Mutating a nanobody against a PilZ domain-containing protein

The target, a PilZ domain-containing protein from Bacillaceae: MGDRRYKRNEAFRYDFGKPLNCEYRQIKVVHDNIEIKSAPNAGEILNISPNGLQLSSEKGNRNLKNGEKVEFTFTLATEPFVMIGEVVWEKNEFHSTLYGVKFLTLGMEKAIVDDLKKFAKNQLKK

The starting nanobody: EVQLVESGGGLVQAGGSLRLSCVASGIIIEDLSLAWYRQPPGNERDWVATINEGRNLYADSVKGRFTVSRDNAKNTLYLQMNSLEPEDTATYYCWDRQNGIWGQGTLVTVSS

The site spans target strands around E71 and V82, loops at E79–P80 and L106–M108, and a helix bearing A111 and D115. The nanobody's framework residues Y37 and W47, along with R97 of CDR3, surround target E79, while CDR2 lies over target P80 and V82. Numbering is sequential along each chain, not by an antibody scheme. All structures and binding effects here are computed, and none is measured.

Every mutation is in the nanobody. Each variant is built on and compared with the template, the best design so far.

1. R55V/L57I/Q98R is expected to weaken binding. In the template, R55 forms salt bridges with target E23 and E71, L57 rests on target P80, and Q98 hydrogen-bonds to the backbone of target L106. Valine cannot make those salt bridges, but the variant has no reliable pose and the three effects cannot be separated.

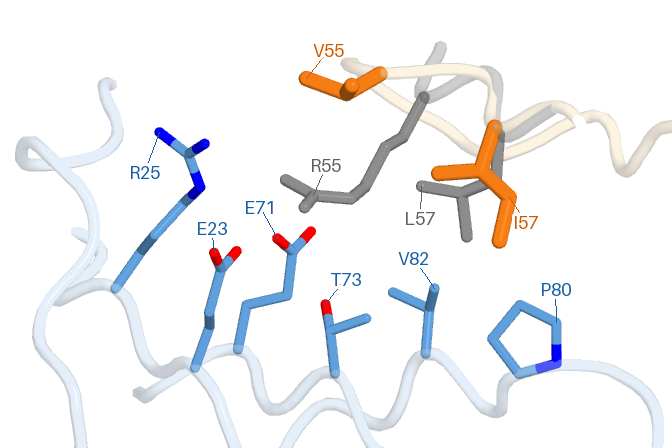
R55V and L57I are laid onto the template's pose near target E23, E71, P80 and V82, with old side chains gray, new ones orange and target residues blue. These views use one predicted model apiece and draw its polar contacts as dashes; the description keeps to bonds found in a majority of the models.

2. It seems from the model that L57V, placed alone in the template, is unfavorable to binding. Valine is one carbon shorter than leucine and may reach target P80 less well, though no dependable pose emerges to show this.

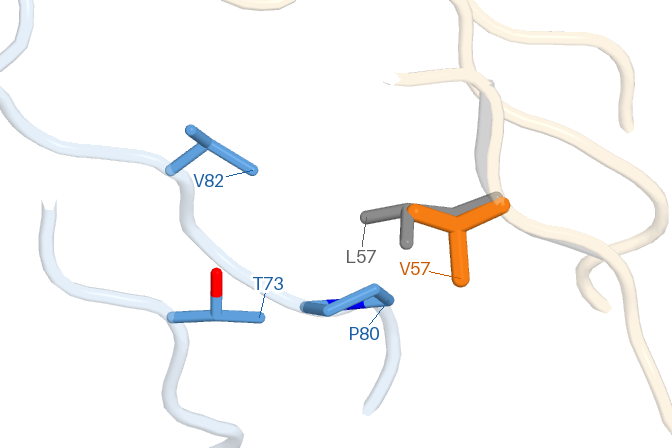
L57V is laid onto the template's pose beside target T73, P80 and V82.

3. Per the model, G54T probably lowers affinity. G54 of CDR2 has no lasting contact with the target, and the threonine variant cannot be placed with confidence, so contacts offer no explanation. The starting design remains the template.

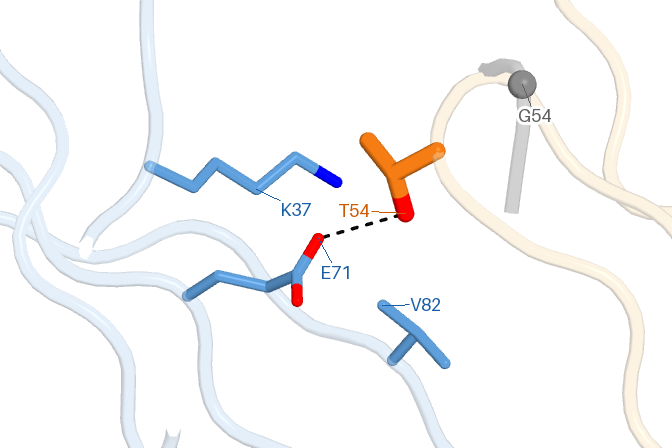
G54T is shown with target K37, E71 and V82.

4. Binding is evaluated for N52Y/G54T/Q98N, which is predicted to help greatly. N52 touches only target V82, whereas the larger Y52 covers P80, F81 and V82 and hydrogen-bonds to the P80 backbone. T54 lies against target I84 and bonds to E71 and, through its backbone, K37. N98 only grazes target G107 and M108, which Q98 packs against, and nanobody T50 gains a bond to target E79. The broader CDR2 contact plausibly drives the gain, but no single mutation can be credited, and G54T alone is unfavorable. All three enter the template.

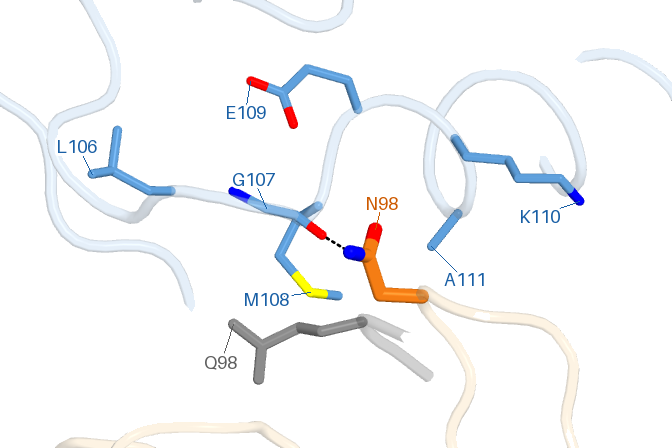
Q98N is shown with target L106 through A111.

5. The R55T variant gains predicted affinity. Arginine pairs with target E23 and E71 but also sits near the like charge of target R25. Threonine gives up the salt bridges, hydrogen-bonds to target K37 and E71, and stays against V82. A small neutral residue may suit this patch of mixed charges better. Elsewhere, Y52 trades its bond to target P80 for one to T105, T54 loses its two earlier bonds, and S33 meets target M108. R55T is carried forward.

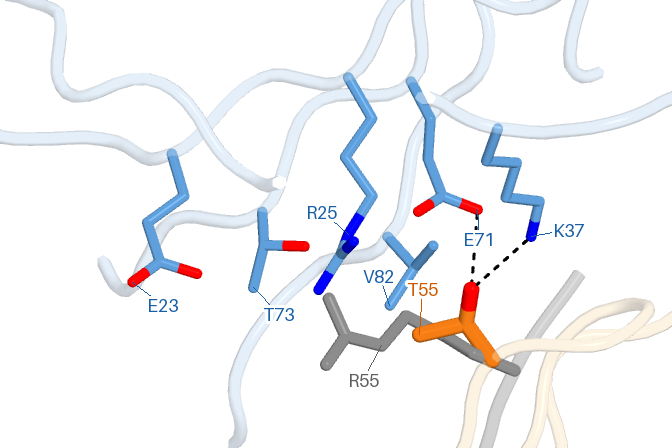
R55T is shown with target E23, R25, K37, E71, T73 and V82.

6. S33T is expected to improve binding. Both residues at this CDR1 position lie against target M108, and nanobody N98 now loses its contact with that methionine. The added methyl group may fit the nonpolar side chain more snugly, although no new contact accounts for the gain. T33 joins the template.

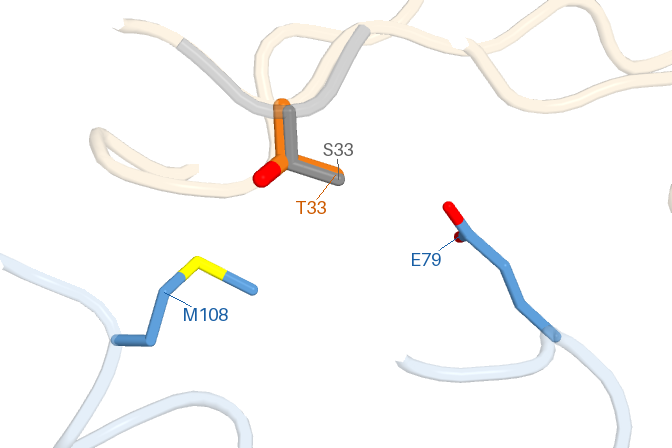
S33T is shown with target E79 and M108.

7. It seems that N98E, placed in this template, is strongly unfavorable to predicted binding. N98 hydrogen-bonds to the backbone of target L106, and the variant has no trustworthy pose. An amide can donate a hydrogen bond while a carboxylate cannot, which may be the cause.

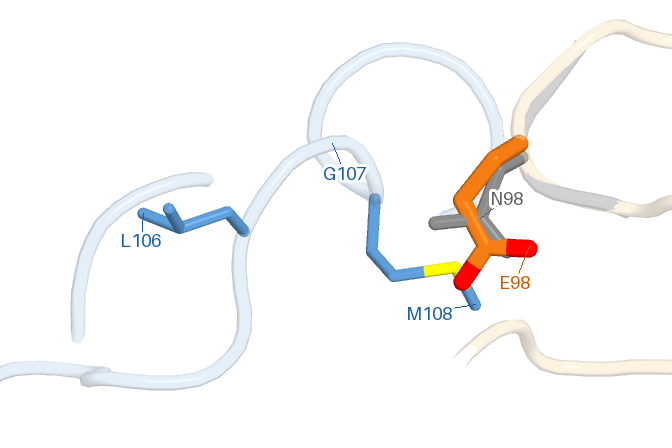
N98E is laid onto the template's pose beside target L106, G107 and M108.

8. Per the model, N98D probably lowers affinity sharply, again without a reliable pose. Aspartate is nearly the same size as asparagine, so the negative charge or the missing donor beside target L106 is a likelier cause than length.

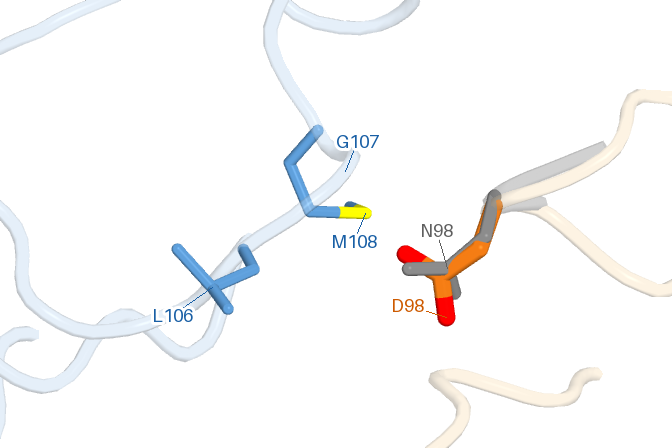
N98D is laid onto the template's pose beside target L106, G107 and M108.

9. Binding is evaluated for T54D/L57V/N98P, which is predicted to hurt greatly. In the template, T54 bonds to target K37, L57 spans target T73, P80 and V82, and N98 bonds to target L106. Proline has no donor and restricts the backbone, but with three changes and no credible pose, the loss cannot be assigned.

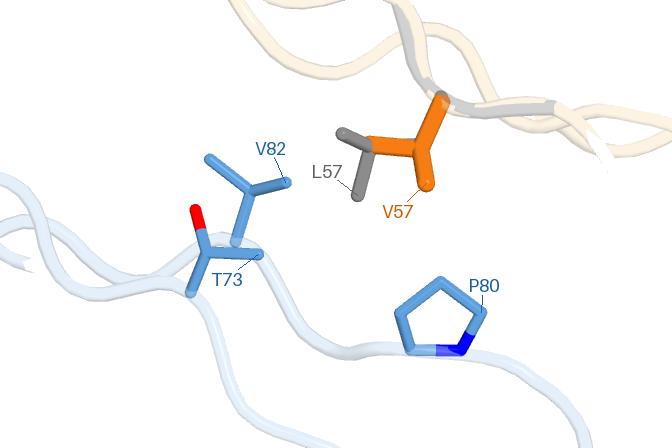
L57V is laid onto the template's pose beside target T73, P80 and V82.

10. The L57V variant of the current template loses much of its predicted affinity. Valine keeps the contact with target P80 but no longer reaches T73 or V82, which suggests that leucine's length helps fill this surface. New packing of T55 on target E71 evidently does not compensate.

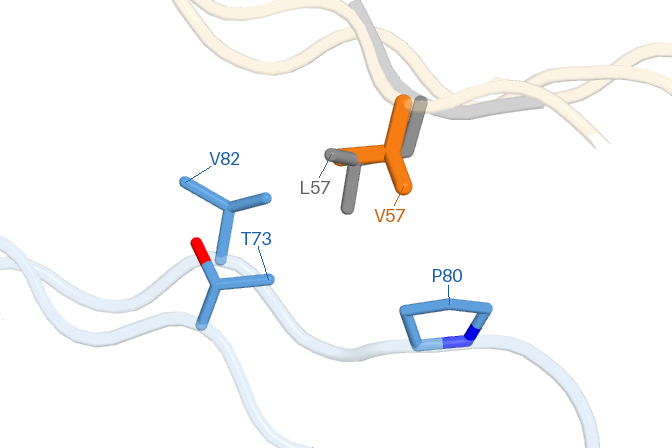
L57V is shown with target T73, P80 and V82.

11. Y52F is expected to leave binding about as it is. Phenylalanine loses the hydrogen bond to target T105 but still covers V82, I84 and T105. The ring therefore appears to matter more than the hydroxyl. The template keeps Y52.

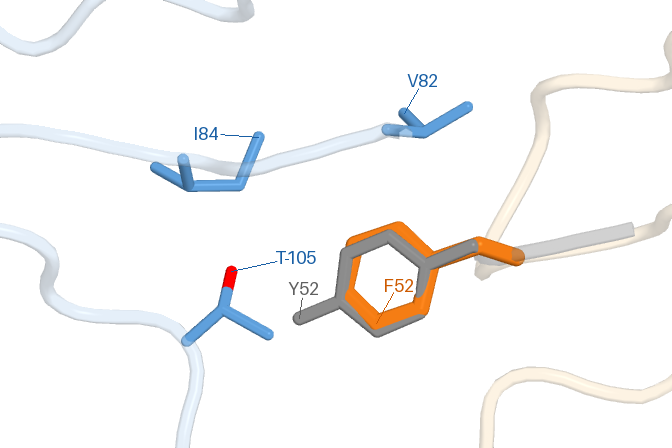
Y52F is shown with target V82, I84 and T105.

12. It seems from the model that T50F is strongly unfavorable to binding. T50 of CDR2 hydrogen-bonds to target E79. Phenylalanine cannot do so and may crowd the glutamate, though the variant's pose is too uncertain to tell.

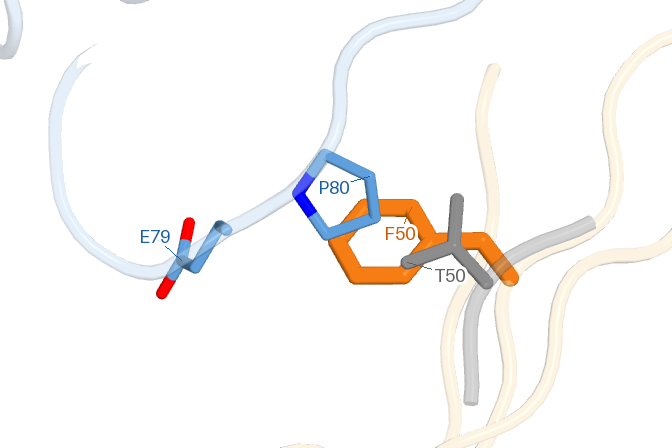
T50F is shown with target E79 and P80.

13. Per the model, T50S/Y52V/R97Y probably lowers affinity greatly, and no reliable pose results. Serine keeps a hydroxyl, but valine removes the ring at 52. R97 forms salt bridges with target E79 and D115, bonds to the E79 and P80 backbone, and lies along F81, M108 and A111. Losing its charge is a plausible cause, though it is not tested alone.

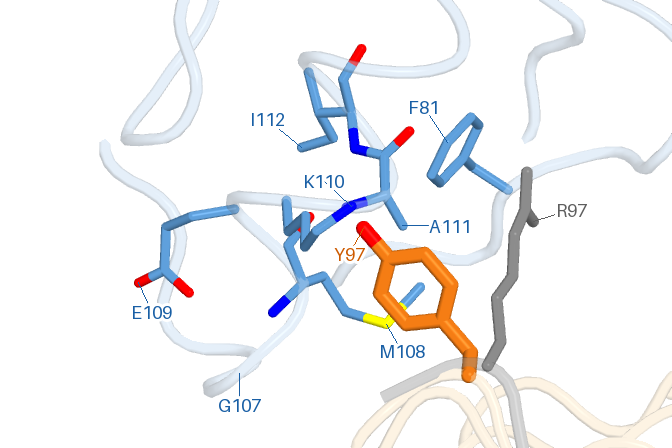
R97Y is laid onto the template's pose near target F81 and G107 through I112.

14. Binding is evaluated for T55S, which is predicted to hurt greatly. Threonine bonds to target K37 and E71 and rests on V82, whereas serine only brushes all three. Y52 also shifts from target I84 and T105 toward P80 and F81. Threonine's methyl group may be what holds its hydroxyl in position.

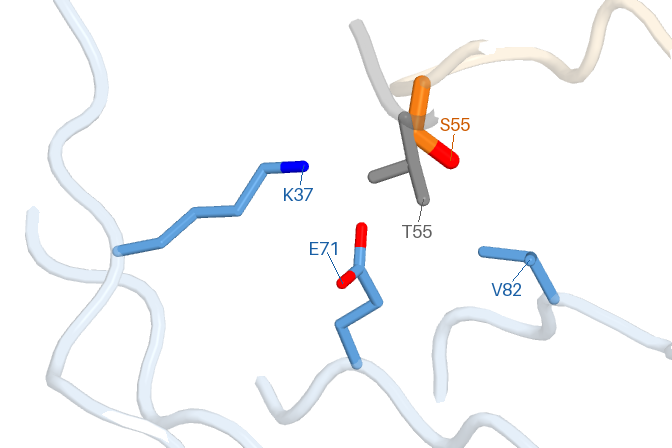
T55S is shown with target K37, E71 and V82.

15. The T55Y variant loses much of its predicted affinity. Tyrosine keeps the bond to target E71 and the contact with V82, but not the bond to K37, and Y52 again leaves target I84 and T105. Since larger and smaller residues both fare worse, position 55 appears to need a close fit.

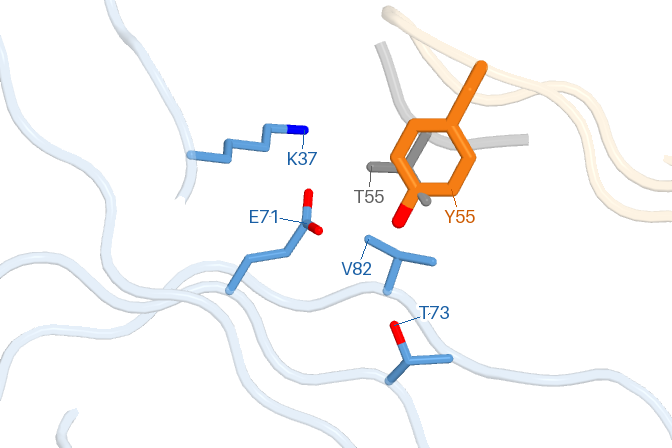
T55Y is shown with target K37, E71, T73 and V82.

16. T33S/E53M/L57V is expected to leave binding roughly unchanged. S33 still touches target M108, and V57 again reaches only target P80. E53 sits near the like charge of target E35, while M53 makes no lasting contact. Because serine at 33 and valine at 57 are each less favorable in single comparisons, relieving that repulsion may offset them, but E53M is not tested alone. The template is retained.

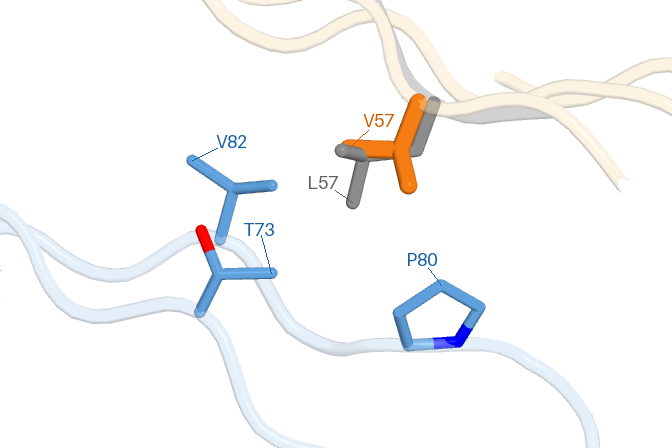
L57V is shown with target T73, P80 and V82.

17. It seems that T50L, placed in the template, is strongly unfavorable to predicted binding. Leucine loses the bond to target E79 and only skims P80 and V82. Nanobody W95 gains contact with target E79, but Y37 stops packing against it, L57 leaves target T73, and R97 leaves target A111. Together with T50F, this suggests that a large nonpolar residue does not suit the position.

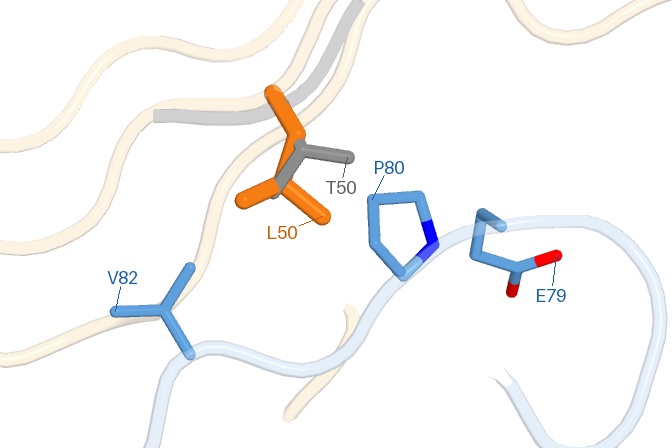
T50L is shown with target E79, P80 and V82.

The best design is variant 6, which carries S33T/N52Y/G54T/R55T/Q98N. It has a confidently modelled interface and is predicted to bind far better than the starting nanobody.

Its sequence: EVQLVESGGGLVQAGGSLRLSCVASGIIIEDLTLAWYRQPPGNERDWVATIYETTNLYADSVKGRFTVSRDNAKNTLYLQMNSLEPEDTATYYCWDRNNGIWGQGTLVTVSS

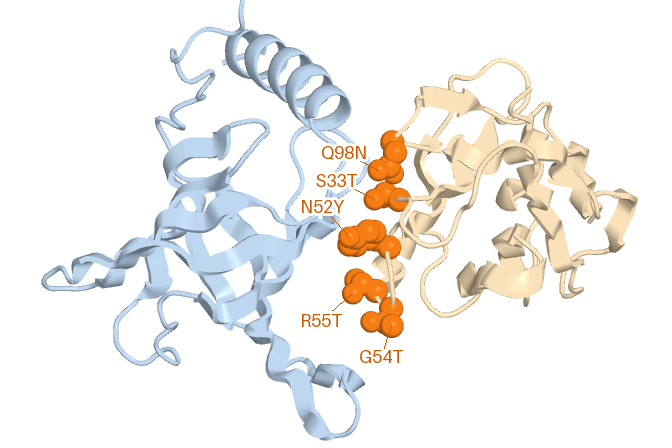
The whole final complex is shown with the target pale blue, the nanobody pale orange and the side chains that differ from the start as orange spheres.

The predictions favor a binder that surrounds target E79 with hydrogen-bond donors and a positive charge. Y37, T50 and R97 supply these, with W47 packed alongside and R97 also reaching target D115, although of these only T50 is varied alone. Over the target's strands, they favor an aromatic ring at 52 for V82, I84 and T105, and leucine at 57 for T73, P80 and V82. Threonine at 55 bridges target K37 and E71, supported by T54, whose mutation is favorable only as part of a combination. At the target's L106–M108 loop, they favor threonine at 33 and a neutral amide at 98.

The changes to avoid are large nonpolar residues at 50, acids at 98, serine or tyrosine at 55, and valine alone at 57. Removing the negative charge at 53, near target E35, remains a possible but unconfirmed improvement.